# A helical minibinder against a STAS domain

A tryptophan stands on one of the helices of the target, a STAS domain-containing protein, beside a stretch of valine, alanine and isoleucine side chains. A 94-residue minibinder meets this surface with its helices 1 and 3. All structures and outcomes here are computed predictions, not laboratory measurements.

Target sequence: MTTKLAVRNPGVLELIGNVDRDTVPELWKNIQSVNFDLPEMELALDKVKRFDSAGLVMLIHLLEHAKNRKCHIMLSFVPDELKILFQLYNVESVIEKHI

Starting binder: MNEEYKRVIRELDALLAQVEELKELGSEAIDFEKLDEIKEAIEDWLELLEEEQEKSDEDEEAREAFKFIIRFARIFIRLVRGFLRRVRRKLAAQ

Here is the predicted structure of the unmutated complex.
Amino acid sequence: MTTKLAVRNPGVLELIGNVDRDTVPELWKNIQSVNFDLPEMELALDKVKRFDSAGLVMLIHLLEHAKNRKCHIMLSFVPDELKILFQLYNVESVIEKHI
Amino acid sequence: MNEEYKRVIRELDALLAQVEELKELGSEAIDFEKLDEIKEAIEDWLELLEEEQEKSDEDEEAREAFKFIIRFARIFIRLVRGFLRRVRRKLAAQ
Repeated sequence: MTTKLAVRNPGVLELIGNVDRDTVPELWKNIQSVNFDLPEMELALDKVKRFDSAGLVMLIHLLEHAKNRKCHIMLSFVPDELKILFQLYNVESVIEKHI
Repeated sequence: MNEEYKRVIRELDALLAQVEELKELGSEAIDFEKLDEIKEAIEDWLELLEEEQEKSDEDEEAREAFKFIIRFARIFIRLVRGFLRRVRRKLAAQ
């Protein structure tokens, strides 16, 4: 399965596949082609198979990329695995604004 | 430029693996000197990347790749600092 950021519905994006050290480089190229024109968009995570620490870095980078384009991302279907990473790296206060 | 990006990711991955290993060992086994060494290595490496970006302004795709790598490294450093703060806080509470 190919890792990608795709449009699920108007105003709703989704991440699909493994979001990890092996896939982040190509995923970032894909992200740059996605339009963040809306003041708020949803990012659904229910189809993500795996996150690691590199995936967390990419997620934060994506949130900041959207914010720089005046688009606030709201995360949905956040896996427990990712919540553990939020706690471990002490980023809960940053992420709370996006849940 | 794809090969340069892969090299950078491999180096970041190696540093991430060291942080993950320290995470698995728990607070009692943490070597703060080793953690400080990892943090300094990342910071030194970021400085080298910024120097390389200044020299490699010939190709728009290469320029964008360096911008991504630098932002990625900056976020990673922030995560490592957050992890270090959490561990130090746990030790101080003992």

Initially, the binder's Phe68, Phe72, Ile75, Leu79 and Phe83 span the site from target Trp28 to target Tyr89. Each round makes substitutions in the binder and is compared with the running best, at first the starting design.

## The polar rim and the central face

Round 1 changes Ala17 to Glu, and the modelled interface deteriorates. Ala17 on helix 1 has no stable target contact, and the variant cannot be placed reliably, so the contacts offer no explanation.

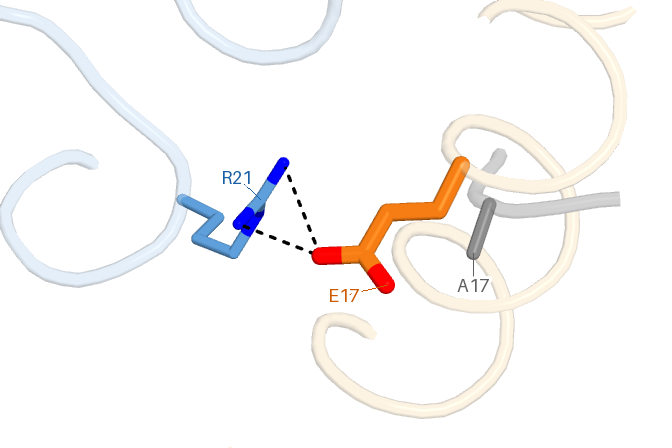
Ala17 to Glu near target Arg21, with the old side chain gray, the new one orange and the target blue. Each close-up shows one of several predicted models, with close polar atoms joined by dashes; only those that persist from model to model count as bonds in the text.

Round 2 combines Glu20 to Gln with Arg71 to Glu, and again the modelled interface deteriorates. Glu20 hydrogen-bonds to target Ser53 and Tyr89, while Arg71 rests against target His61. The variant's pose is uncertain, and either charge change could be responsible.

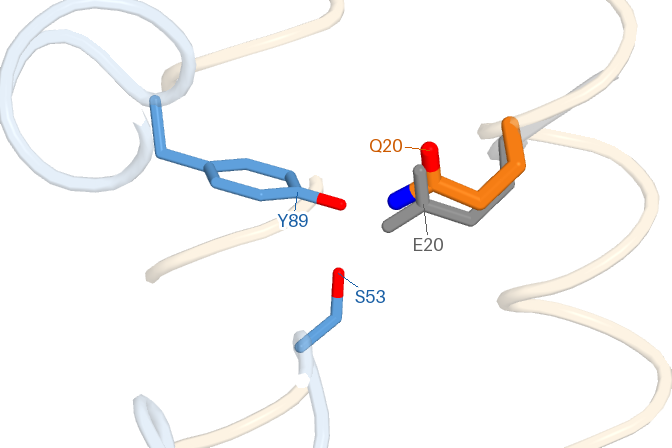
Glu20 to Gln beside target Ser53 and Tyr89, overlaid on the earlier pose.

With Phe72 to Tyr in round 3, the modelled interface improves. On helix 3, Phe72 contacts target Val24, Ala54 and Val57, and the tyrosine exchanges Val24 for Trp28. Glu20 also gains a hydrogen bond to the backbone of target Ser53. Tyrosine probably suits this spot by keeping the aromatic ring while reaching slightly farther. Tyr72 enters the running best.

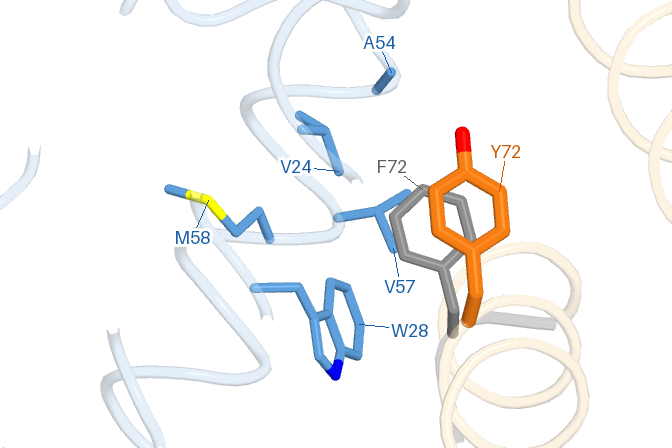
Phe72 to Tyr among target Val24, Trp28, Ala54, Val57 and Met58.

## Helix 3 from target Val57 to Asn90

Round 4 makes Arg78 to Met and Leu79 to Tyr, and the modelled interface deteriorates sharply. Arg78 forms a salt bridge with target Glu64, and Leu79 nestles among target Leu56, Val57, Ile60 and Tyr89. No dependable pose emerges; losing the charge pair, crowding that hollow or both may be the cause.

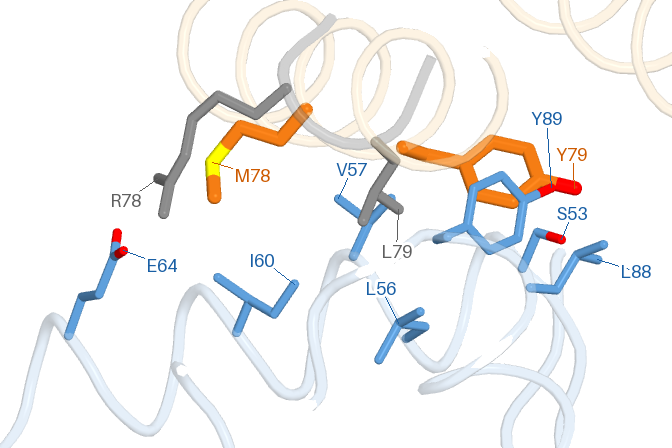
Arg78 to Met and Leu79 to Tyr near target Val57, Glu64 and Tyr89, overlaid on the earlier pose.

Leu79 to Val and Arg89 to His, in round 5, also bring a large deterioration. Of leucine's four target partners, valine keeps only Tyr89, and Glu20 loses its bonds to target Ser53. His89 gives up a marginal contact with target Asn90. Valine seems too short, though it is not tested alone.

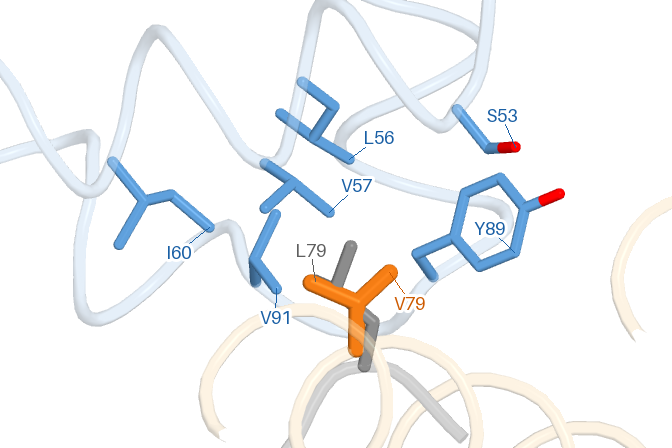
Leu79 to Val facing target Leu56, Val57, Ile60 and Tyr89.

Round 6, Arg85 to Glu, leaves the modelled interface essentially unchanged. The arginine only grazes target Asn90 and the glutamate has no lasting contact, so charge appears unimportant here. Arg85 stays.

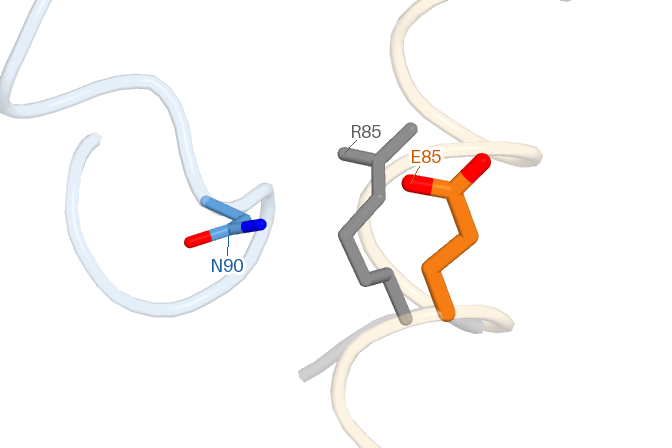
Arg85 to Glu near target Asn90.

Round 7 pairs Ala17 to Glu with Phe76 to Ile, and the modelled interface improves. Branched Ile76 settles against target Val57, which the ring only brushes. Glu17 lightly touches target Arg21, whose salt bridge to binder Asp13 disappears. Round 1 makes Ile76 the more tempting explanation, but the background now includes Tyr72 and neither substitution is isolated in it. Both are carried forward.

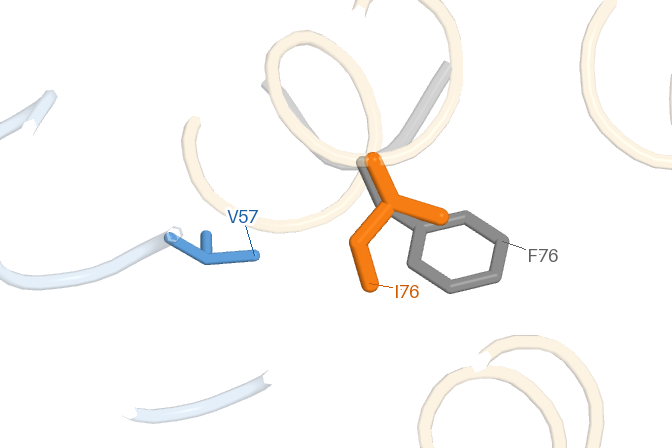
Phe76 to Ile beside target Val57.

In round 8, Leu79 to Met with Phe83 to Val makes little difference to the modelled interface. Leu79 by now touches target Leu56 and Tyr89, and flexible methionine adds Val57 and Ile60. Val83 keeps target Tyr89 but loses Leu88. Gain and loss may cancel, and neither substitution is kept.

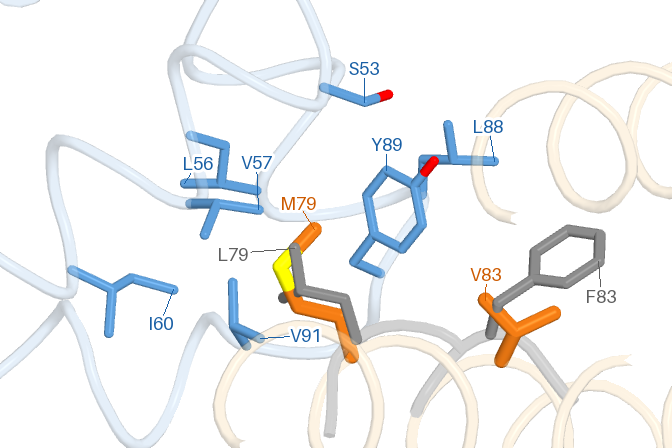
Leu79 to Met and Phe83 to Val near target Leu56, Val57, Ile60, Leu88 and Tyr89.

Round 9 takes Leu79 to Tyr and Arg89 to Met, and the modelled interface deteriorates markedly. The binder adopts a different pose, with Tyr79 against target Leu88 and Tyr89 and away from Leu56. Met89 loses arginine's faint contact with target Asn90. As in round 4, the ring may be too bulky for the hollow.

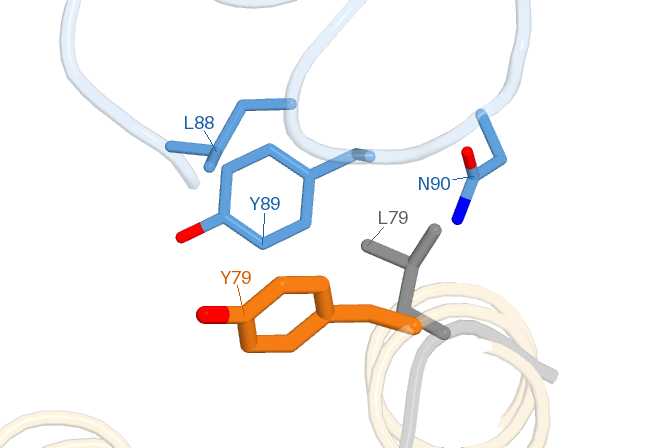
Leu79 to Tyr near target Leu88, Tyr89 and Asn90, with the old binder overlaid on the new pose.

A steep deterioration follows Tyr72 to Leu with Leu79 to Val in round 10. The substitutions shrink the side chains facing target Trp28 and Val57, and target Leu56 and Tyr89, respectively. The variant has no trustworthy pose, perhaps because too little hydrophobic surface remains.

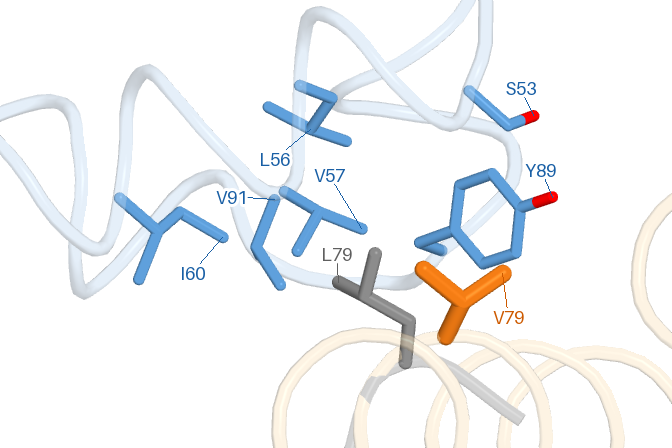
Leu79 to Val near target Leu56 and Tyr89, overlaid on the earlier pose.

## The two ends of the hydrophobic strip

Round 11 changes Phe68 to Asp and Arg71 to His, and the modelled interface deteriorates. Asp68 still touches target Trp28 but loses Pro25. His71 retains target Trp28 and the hydrogen bond to His61, but not the salt bridge to target Glu64. An acid on a nonpolar patch and a lost charge pair are both plausible costs.

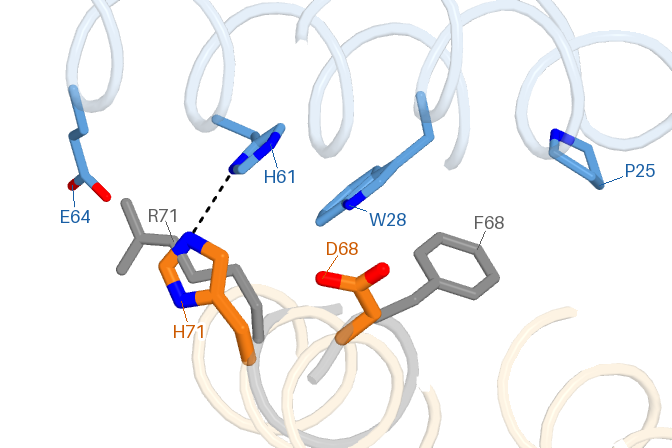
Phe68 to Asp and Arg71 to His near target Pro25, Trp28, His61 and Glu64.

On Phe83 to Asn, in round 12, the modelled interface deteriorates severely. Phe83 lies against target Leu88 and Tyr89, and the variant cannot be positioned with confidence. Since valine is tolerated alongside Met79, nonpolar character probably matters more than the ring itself.

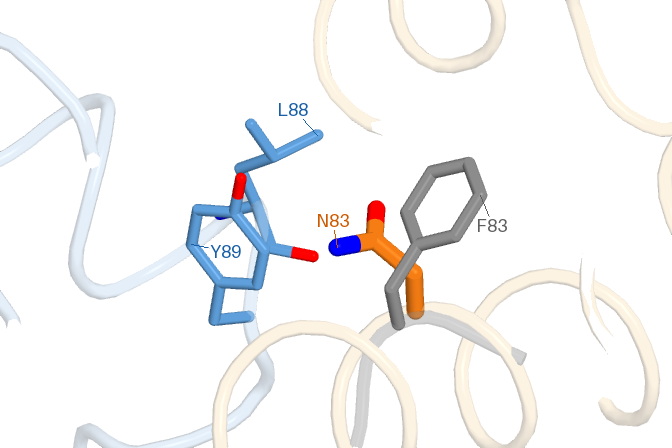
Phe83 to Asn beside target Leu88 and Tyr89, overlaid on the earlier pose.

## Helix 1 and its neighbours

Round 13 introduces Asp13 to Ile and Gly82 to Glu, and the modelled interface improves. Asp13 has a backbone hydrogen bond with target Arg21, whereas Ile13 presses against target Arg21, Val24 and Ala54. Glu82 drops glycine's slight contacts with target Tyr89 and Asn90. The pose shifts, bringing Tyr5 onto target Trp28 and Lys6 to target Pro25 and Glu26. The added hydrophobic contact is a likely contributor, although it is not isolated. Both substitutions join the running best.

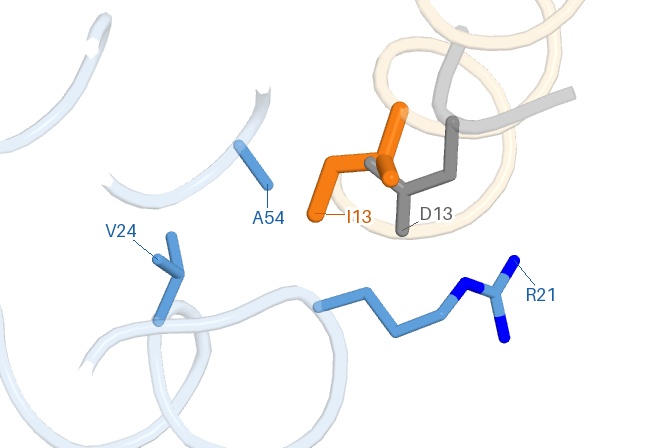
Asp13 to Ile against target Arg21, Val24 and Ala54.

Lys6 to Tyr, in round 14, makes the modelled interface deteriorate greatly. Tyrosine keeps target Pro25 but cannot replace the salt bridge to target Glu26. The contacts of Tyr5 and Ile9 also go, as does the bridge from binder Glu61 to target Lys29. The positive charge seems to hold this end in place.

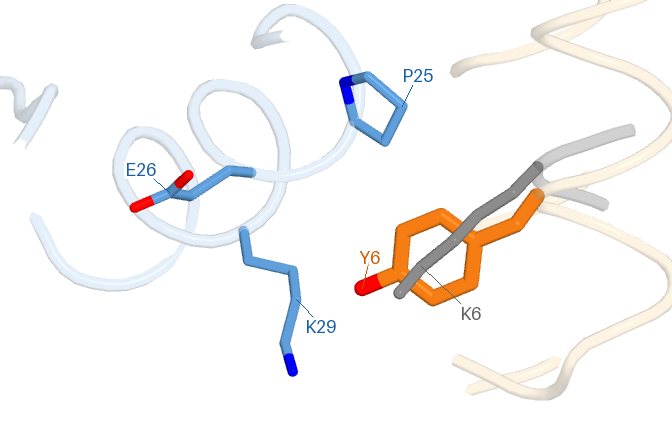
Lys6 to Tyr near target Pro25, Glu26 and Lys29.

The modelled interface holds roughly steady in round 15, with Glu20 to Asp and Glu82 to Gly. The shorter acid keeps the hydrogen bond to target Ser53 and trades contact with target Leu88 for a bond to Tyr89. Neither residue at 82 has a stable contact, which fits Ile13 mattering more in round 13. The running best stands.

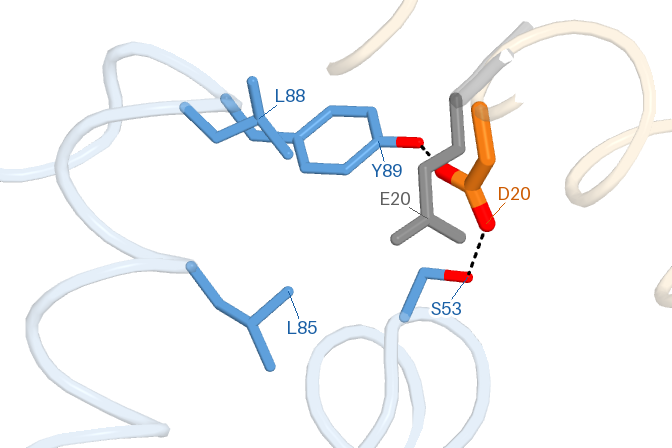
Glu20 to Asp near target Ser53, Leu88 and Tyr89.

Round 16 brings Ile9 to Ala and Phe68 to Tyr, and the modelled interface deteriorates heavily. Alanine no longer reaches target Pro25. Tyr68 keeps target Trp28 but loses Met58 and His61, and the Lys6 salt bridge breaks. New contacts from Arg71 do not compensate. The shortened side chain, the added hydroxyl or both could be responsible.

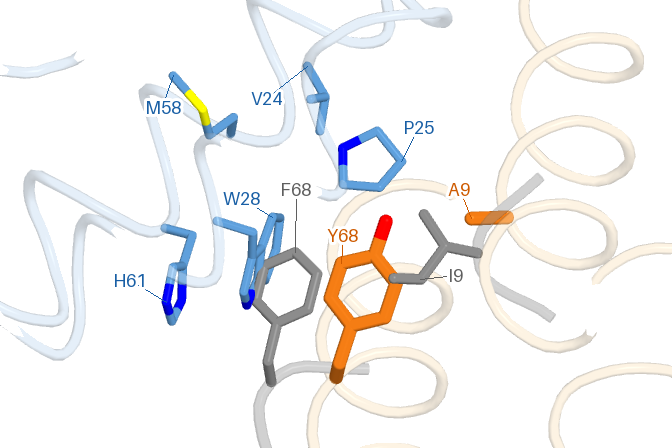
Ile9 to Ala and Phe68 to Tyr near target Pro25, Trp28, Met58 and His61.

After Lys23 to Ala in round 17, the modelled interface is about the same. Alanine still touches target Leu88 but loses the hydrogen bond to its backbone and the contact with target Tyr89. These appear dispensable, though Lys23 is retained.

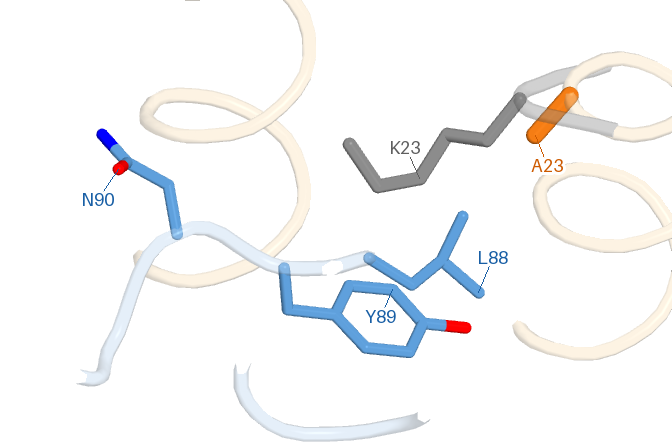
Lys23 to Ala beside target Leu88, Tyr89 and Asn90.

## What the target favors

The overall best is the round 13 design, carrying Ile13, Glu17, Tyr72, Ile76 and Glu82. Its interface is confidently modelled and predicted to be far better than the starting one.

Final binder: MNEEYKRVIRELIALLEQVEELKELGSEAIDFEKLDEIKEAIEDWLELLEEEQEKSDEDEEAREAFKFIIRYARIIIRLVREFLRRVRRKLAAQ

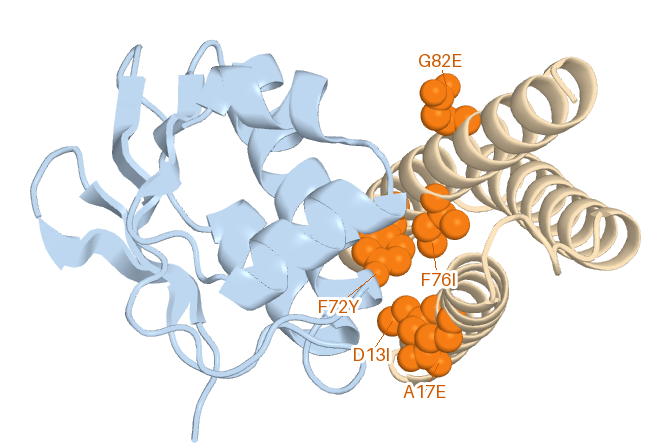
The final complex, with the target pale blue, the binder pale orange and substituted side chains as orange spheres.

The predictions favor a continuous hydrophobic face. Binder Phe68 covers target Trp28, Met58 and His61. Tyr72 touches target Val24, Val57 and Met58 and hydrogen-bonds to the Ala54 backbone. Ile75 and Ile76 flank target Val57, while Ile9 and Ile13 extend the face to target Pro25 and Val24. Near target Tyr89, the models favor leucine or methionine at binder position 79 and a nonpolar residue at 83, although Phe83 shows no clear contact in the final pose.

Around that face, the predictions favor complementary polar groups: Lys6 for target Glu26, an acid at 20 for target Ser53, and probably Arg78 for target Glu64. Glu17 pairs with target Arg21 but lies near the like-charged target Asp52, and its value is uncertain. Binder positions 23, 82 and 85 appear tolerant.

The models argue against tyrosine at 6 and asparagine at 83. Less certainly, because these come only in pairs, they also disfavor valine or tyrosine at 79, aspartate or tyrosine at 68, leucine at 72 and alanine at 9.